Researcher: The target is a bacterial glycosyltransferase 2-like domain-containing protein: MRPFTLFLPVYNEEDILEQKVGDLLVYLSSLETLFEIIIVSNGSTDDTVLLGEKIARRHSQVKFFQLPQRGVGRAFKKGFSESRYDHIIFMDADLSADLSFIEKSNQLLEKNVLVLGAKIKGLQNRGIIRKLGSAVFYFSVLALMGLKYVDYAPGAKAYRRDFLRRHSEYIDDFTSFVLNLTFIAAMKKDQIIEIPIACNDRRPSRFNLFHEALSKYNGLLGLKFRQIFGKL

The starting nanobody, numbered sequentially along its chain, is: QVKLEESGGGLVQAGRSLRLSCAASEHNFSRYGLGWFRQAPGKERESVAVIFRPDGSTSYADSVKGRFTISRDNAKKTLYLQMNSLKPEDTAVYYCAAARPGGKGIDSWGQGTQVTVSS

The predicted pose of the binder on its target:
Amino acid sequence: MRPFTLFLPVYNEEDILEQKVGDLLVYLSSLETLFEIIIVSNGSTDDTVLLGEKIARRHSQVKFFQLPQRGVGRAFKKGFSESRYDHIIFMDADLSADLSFIEKSNQLLEKNVLVLGAKIKGLQNRGIIRKLGSAVFYFSVLALMGLKYVDYAPGAKAYRRDFLRRHSEYIDDFTSFVLNLTFIAAMKKDQIIEIPIACNDRRPSRFNLFHEALSKYNGLLGLKFRQIFGKL
Amino acid sequence: QVKLEESGGGLVQAGRSLRLSCAASEHNFSRYGLGWFRQAPGKERESVAVIFRPDGSTSYADSVKGRFTISRDNAKKTLYLQMNSLKPEDTAVYYCAAARPGGKGIDSWGQGTQVTVSS
């Protein structure tokens, strides 16, 4: 199995960071492949930065960086730029997504440039509620772009580093980069795979849903414009 | 699911040593990720030590670095924690944890062993 970079964005996670990294390291210690963990704080105002720096000093497998402004896409760009391995796996720091995604996606990146974890909680899926809250957005994506994938949130996604390097201009500062990169890969006929992943995400969104939807619409319109005028 | 059983805890004076053992029930022990955790009364469970397979490296909580040593014996299917220069702040229930390759996270926790350090 190839070495991989595991990327964890954090914002004000002082309560869970040390525990979750500890749990993660025990899980990863079962693997016979090399890995690195890159943790990027994007605008934290609590002890997250202090804790992240301590964790990186203790573990040679862990790098920690901080950015002054919020933006999960900002954090992802920093983490991508600091990565040393060809497989990049994005996981939420609360480890709410099934950790088996790490090993599964690392294998799937041998033949795919993009692996989409579709976060599903069994048959009583909390994702149904989030999908309903995003229903207008989802139908717009299907109608405008022809994309059939169901989960464009940042977490539980994996990438070939060379694919990210080729398309780094489409990685926005916020949460649209998964959708943007998925559209680009689909239009270029690159290999994409979606796999189901169990998820225990119960926390309410901290972002204004209207602003999030508007930002994603602007990104989609830009990509559609480029497609129509042949600049893709 | 691997069964884990801790032993070696007890009451000990500050400055003394204890060795904790974690016996596993599975012949596949050598493939598991392993670590020690502890939980003091009224506090969250915290990581104490982890041992890595690829390079044999170890990691420790800052509070125990230099005093505690994690090791594993695959032939005996046992994980160890040597705890030297014990402090009252080390008083906690100590748990071993195991994660199987390809699992969803930490697979198993032991029942725990109490360590009490008197001043």

Modeller: All the structures and binding effects discussed here are computed, and none is measured.

Researcher: What does A97P do? The binder's Ala97, in CDR3, only grazes the target's Val26.

Modeller: The mutant is more likely to bind than the starting design, by the model, so Pro97 is kept. It too only grazes Val26, and the binder's Ala99 stops packing against that residue. The contacts don't explain the gain, though proline may stiffen the base of the loop.

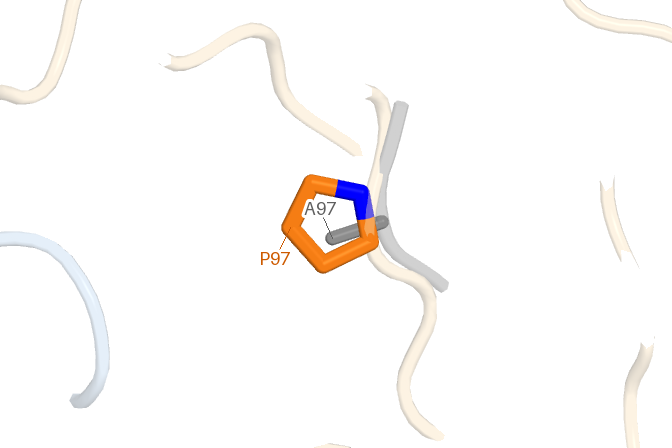
The A97P site, with no target residue near enough to draw; close-ups show the old side chain in gray, the new one in orange and target residues in blue. These views use one predicted model apiece and draw its polar contacts as dashes; some don't hold up in repeat predictions, and the text doesn't count them.

Researcher: And G105Y? Gly105, also in CDR3, lightly touches the target's Tyr27 and Leu99.

Modeller: It scores below the best design so far and is dropped, even though Tyr105 hydrogen-bonds to the target's Asp23 and packs against its Leu95 and Leu99. Glycine can adopt backbone angles that other residues find costly, and that freedom may matter more here than added contacts.

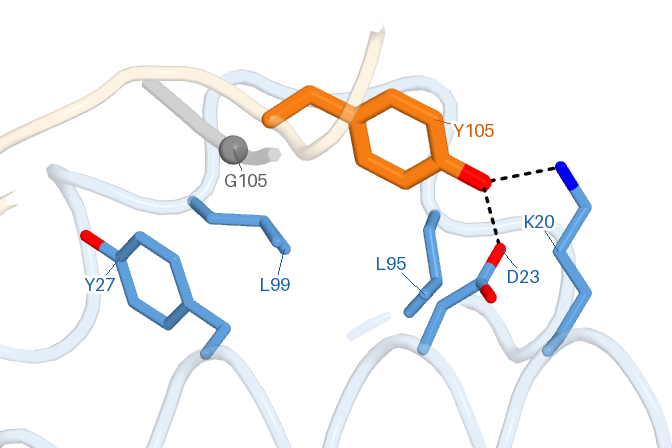
G105Y with the target's Lys20, Asp23, Tyr27, Leu95 and Leu99.

Researcher: In CDR2, Ile51 has only slight contact with the target's Ser29. How does I51L fare?

Modeller: By the model, this mutant is less likely to bind, so Ile51 stays. Leucine makes the same faint contact, which leaves the loss unexplained at the interface. Moving the side chain's branch point may disturb the nanobody's own packing.

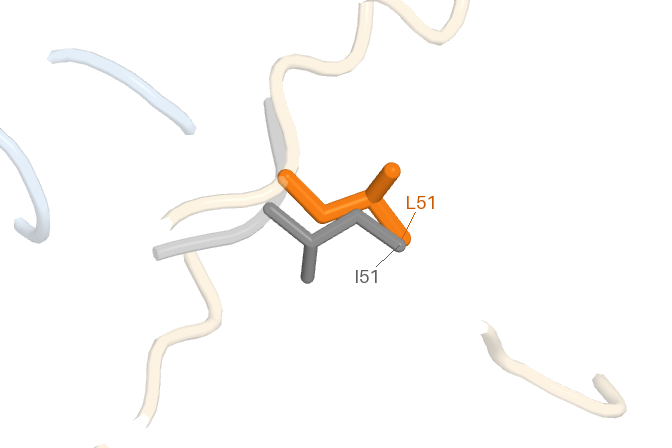
The I51L site, with no target residue close enough to show.

Researcher: What about A99F? Ala99 in CDR3 rests against the target's Tyr27.

Modeller: That mutant scores far below the best design so far and is discarded. The model cannot place it on the target with confidence, so there are no new contacts to trust. Alanine's methyl group probably fills a tight space against the target's helix, with no room for a phenyl ring.

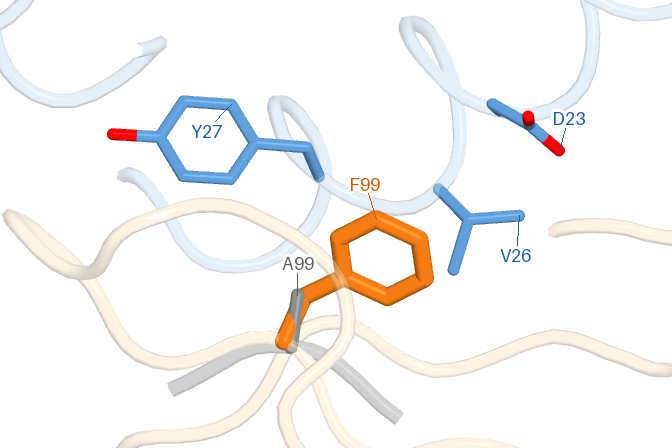
A99F beside the target's Asp23, Val26 and Tyr27.

Researcher: Gly33 in CDR1 brushes the target's Val26, Ser29 and Ser30. What happens with G33Y?

Modeller: Binding becomes much less likely, by the model, and Gly33 remains. No reliable binding geometry emerges. A glycine that grazes the helix may mark a place where the backbones come close, so a tyrosine would push them apart.

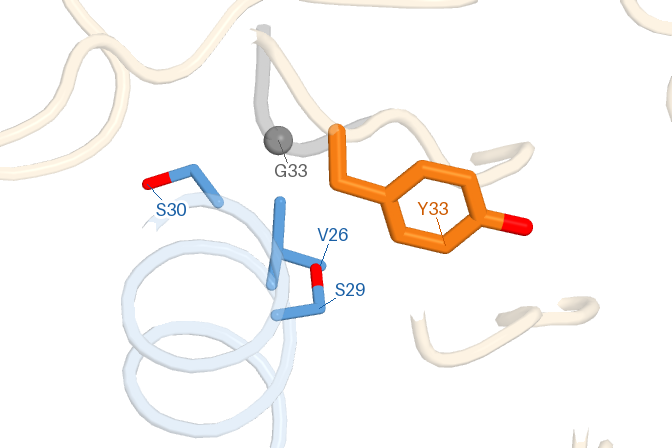
G33Y and the target's Val26, Ser29 and Ser30.

Researcher: How does I106N compare? Ile106, in CDR3, packs against the target's Asp23 and Val26.

Modeller: It scores far below the best design so far, so isoleucine stays. The predicted complex is too uncertain to read. Asparagine is roughly similar in size but polar, which suggests that the exposed Val26 needs a hydrophobic partner here. Burying an amide without hydrogen-bond partners is costly.

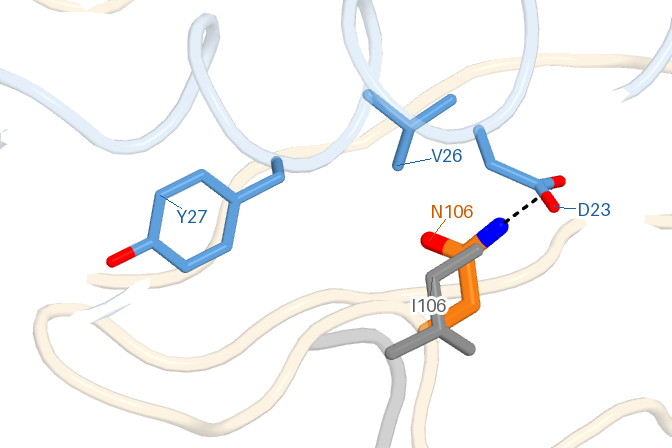
I106N with the target's Asp23, Val26 and Tyr27.

Researcher: The binder's Ser59, in CDR2, hydrogen-bonds to the target's His59 and packs against it. What does S59F do?

Modeller: The model rates it much less likely to bind and finds no dependable way to dock it, so it is set aside. Phenylalanine cannot make the serine's hydrogen bond, and its bulk may crowd this polar patch.

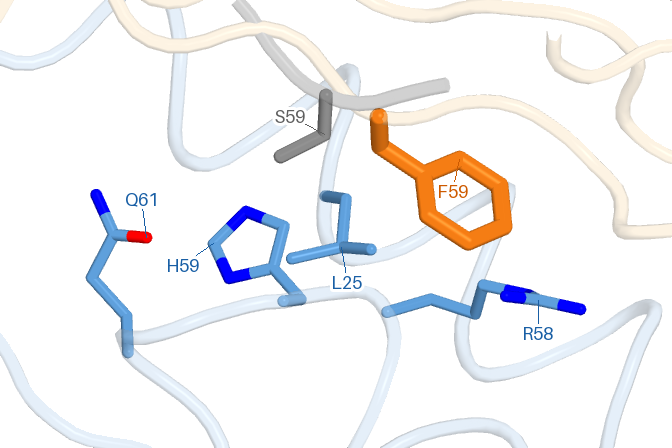
S59F among the target's Leu25, Arg58, His59 and Gln61.

Researcher: And S59D, replacing that same serine against the target's His59?

Modeller: This mutant scores above the best design so far, and Asp59 is carried forward with Pro97. Aspartate keeps both the hydrogen bond and the packing with His59, while the binder's Ser47 gains a hydrogen bond to the target's Arg58. A compact, negatively charged acceptor plausibly suits a patch of histidine and arginine, which would also fit the result with phenylalanine.

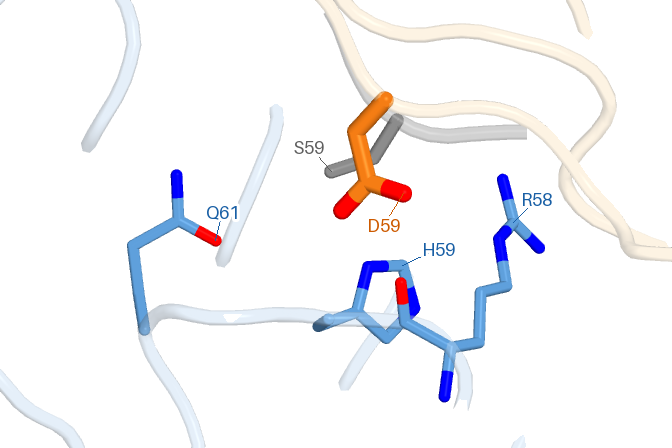
S59D with the target's Arg58, His59 and Gln61.

Researcher: Pro54 in CDR2 lies against the target's Leu31 and Glu32. What comes of P54R?

Modeller: The mutant is far more likely to bind, by the model, so Arg54 joins Pro97 and Asp59. It packs against the target's Glu32 and Leu34, giving up Leu31. Its long side chain probably reaches further along this target loop. The positive charge may also suit Glu32, although Arg54 is not predicted to form a salt bridge with it.

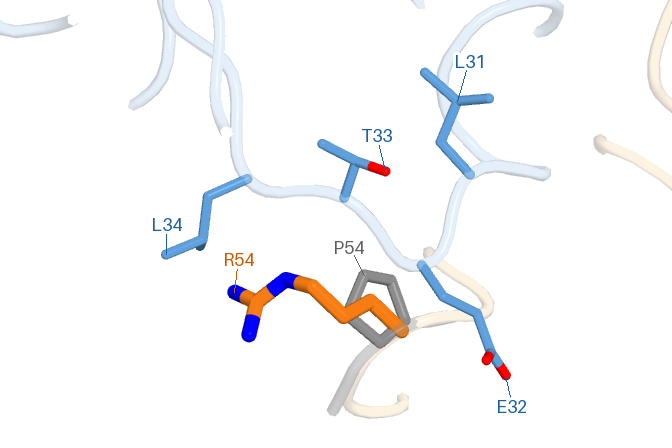
P54R alongside the target's Leu31, Glu32, Thr33 and Leu34.

Researcher: Back at the binder's Ile51, which skims the target's Ser29, what about I51V?

Modeller: It scores about level with the best design so far, so Ile51 is retained. Valine skims Ser29 in the same way. Valine and isoleucine both branch at the beta carbon and leucine does not, so this position may favor that shape for the sake of the binder's own strand.

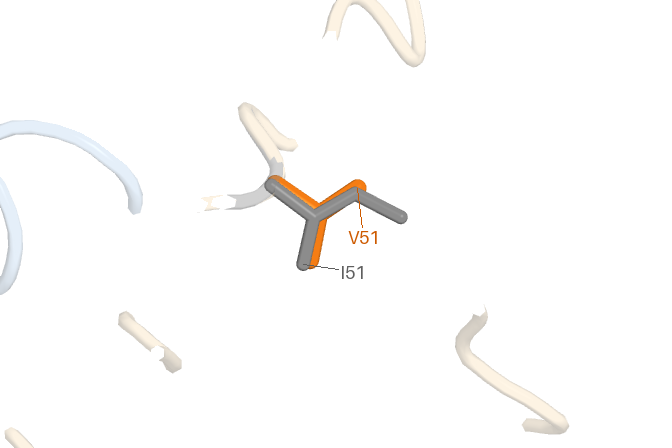
The I51V site, where no target residue is near enough to appear.

Researcher: Phe52 in CDR2 packs against the target's Leu25, Ser29 and Gln61. How does F52L turn out?

Modeller: Far below the best design so far is where it scores, and Phe52 stays. The model loses confidence in how the proteins meet. Leucine is still hydrophobic, so the ring's size and flat shape probably matter for spanning these residues.

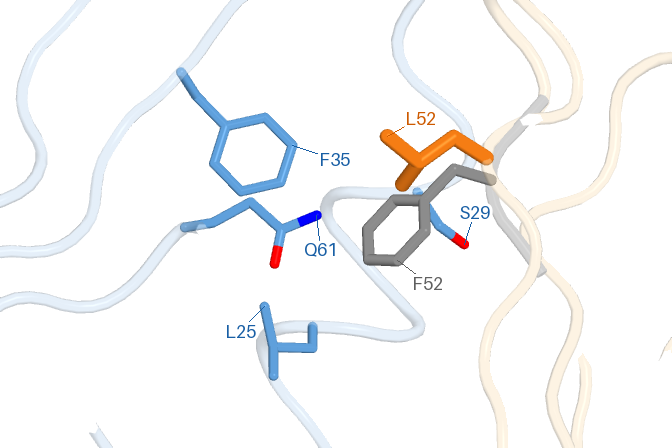
F52L with the target's Leu25, Ser29, Phe35 and Gln61.

Researcher: What does G35K do? The binder's Gly35, in CDR1, just reaches the target's Val26.

Modeller: By the model, it is much less likely to bind, and it is rejected. It yields no credible complex. A long, charged lysine would probably be forced into the target's helix near the hydrophobic Val26, with little room or water around it.

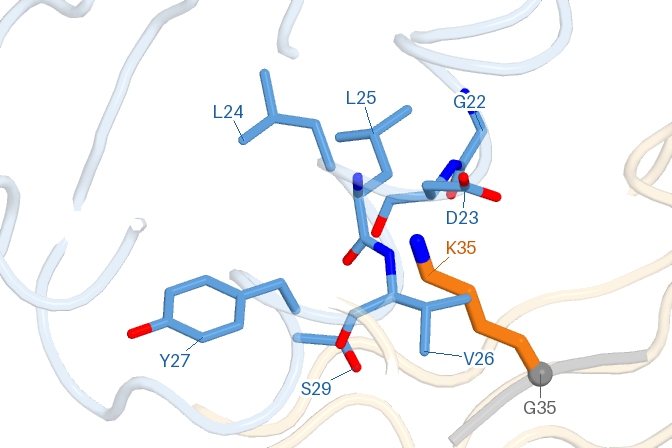
G35K laid onto the earlier design's pose, with the target's Gly22, Asp23, Leu24, Leu25, Val26, Tyr27 and Ser29.

Researcher: Arg31 in CDR1 makes only glancing contact with the target's Ser30. And R31L?

Modeller: That mutant is about as likely to bind as the best design so far, by the model, and Arg31 is left in place. Leucine's contact with Ser30 is just as faint. Exchanging a charge for a hydrophobic group changes little, suggesting that this side chain is peripheral.

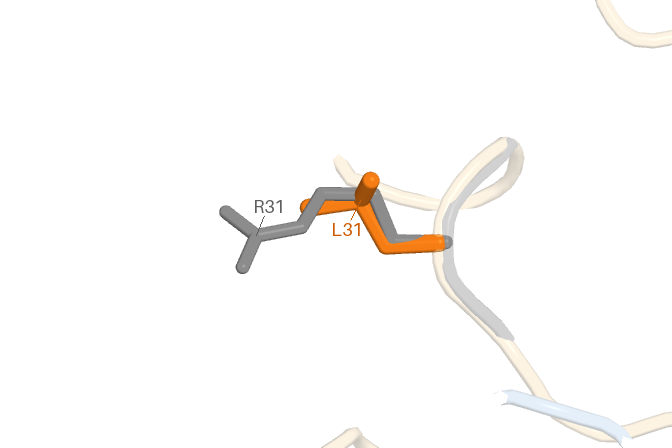
The R31L site, with no target residue close enough to draw.

Researcher: How about G35A, at the glycine that grazes the target's Val26?

Modeller: It scores about the same as the best design so far and is not adopted. Ala35 also grazes Val26, and the binder's Ala99 regains its packing against that residue, to no clear benefit. There seems to be room for a methyl group here, but not for lysine.

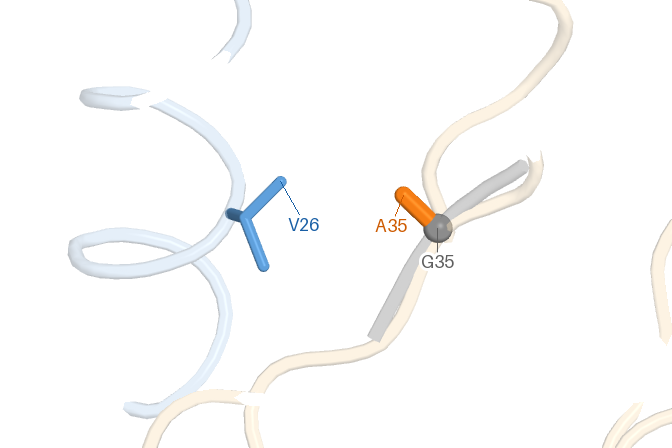
G35A next to the target's Val26.

Researcher: In CDR3, Arg100 lightly touches the target's Tyr27. What is the effect of R100Q?

Modeller: The modelled likelihood of binding is essentially unchanged, so Arg100 stays. Glutamine touches Tyr27 just as lightly, and the arginine's charge appears to contribute little.

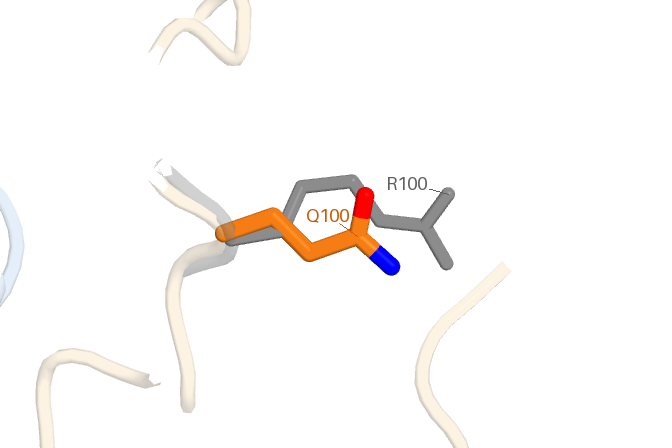
The R100Q site, with no target residue within drawing range.

Researcher: And F52Q, replacing the ring that sits against the target's Leu25, Ser29 and Gln61?

Modeller: It scores far below the best design so far, so Phe52 is kept. Gln52 still packs against Ser29 but loses Leu25 and Gln61. With leucine also faring badly, the likely explanation is that neither a polar side chain nor a smaller hydrophobic one covers this surface as the ring does.

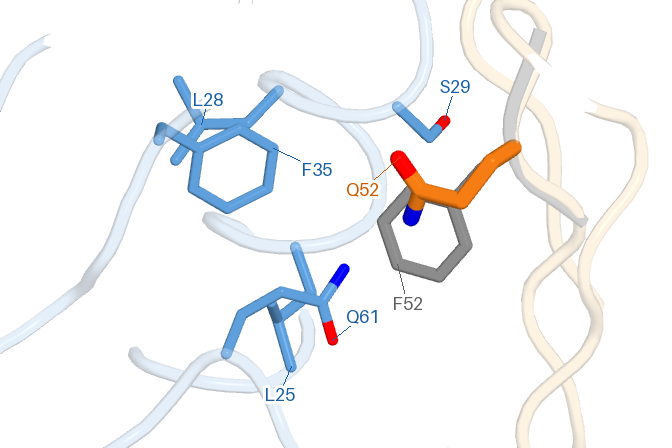
F52Q among the target's Leu25, Leu28, Ser29, Phe35 and Gln61.

Researcher: Which design is best overall?

Modeller: The one carrying P54R+S59D+A97P. It scores far above the starting design, and its interface is predicted with confidence. Its sequence is: QVKLEESGGGLVQAGRSLRLSCAASEHNFSRYGLGWFRQAPGKERESVAVIFRRDGSTDYADSVKGRFTISRDNAKKTLYLQMNSLKPEDTAVYYCPAARPGGKGIDSWGQGTQVTVSS

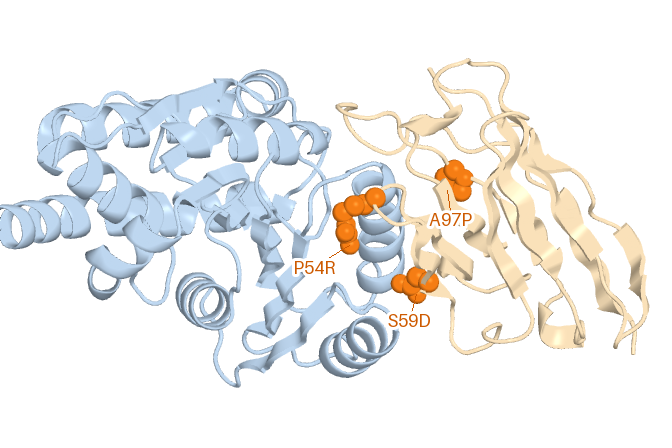
The final complex, with the target in pale blue, the binder in pale orange and the side chains that differ from the start as orange spheres.

Researcher: What does this target want from a binder?

Modeller: The predictions favor a close, largely hydrophobic fit along the target helix bearing Leu25, Val26, Tyr27 and Ser29. On the binder, that means an aromatic ring at 52 and a hydrophobic residue such as isoleucine at 106. The binder's Phe37 also covers the target's Gly22 and Val26, though it was never varied. Binder positions 33, 35 and 99 seem to need small residues.

Around that core, the predictions favor complementary charges. The binder's Arg54 lies along the target's Glu32 and Leu34. In the final model, the binder's Asp59 hydrogen-bonds to the target's His59 and forms a salt bridge with its Arg58. The binder's Arg53 and Arg45, both untested, pair with the target's Glu32 and Asp23 respectively.

Backbone hydrogen bonds from the binder's Gly102, Gly103 and Lys104 reach the target's Glu103, Tyr27, Ser100 and Leu99. Pro97 and Gly105 are favored in that binder loop, perhaps for its shape, while binder positions 31 and 100 tolerated the substitutions tried.

The predictions argue against bulky side chains at binder positions 33, 35, 59, 99 and 105, against asparagine at 106 or leucine at 51, and against giving up the ring at 52.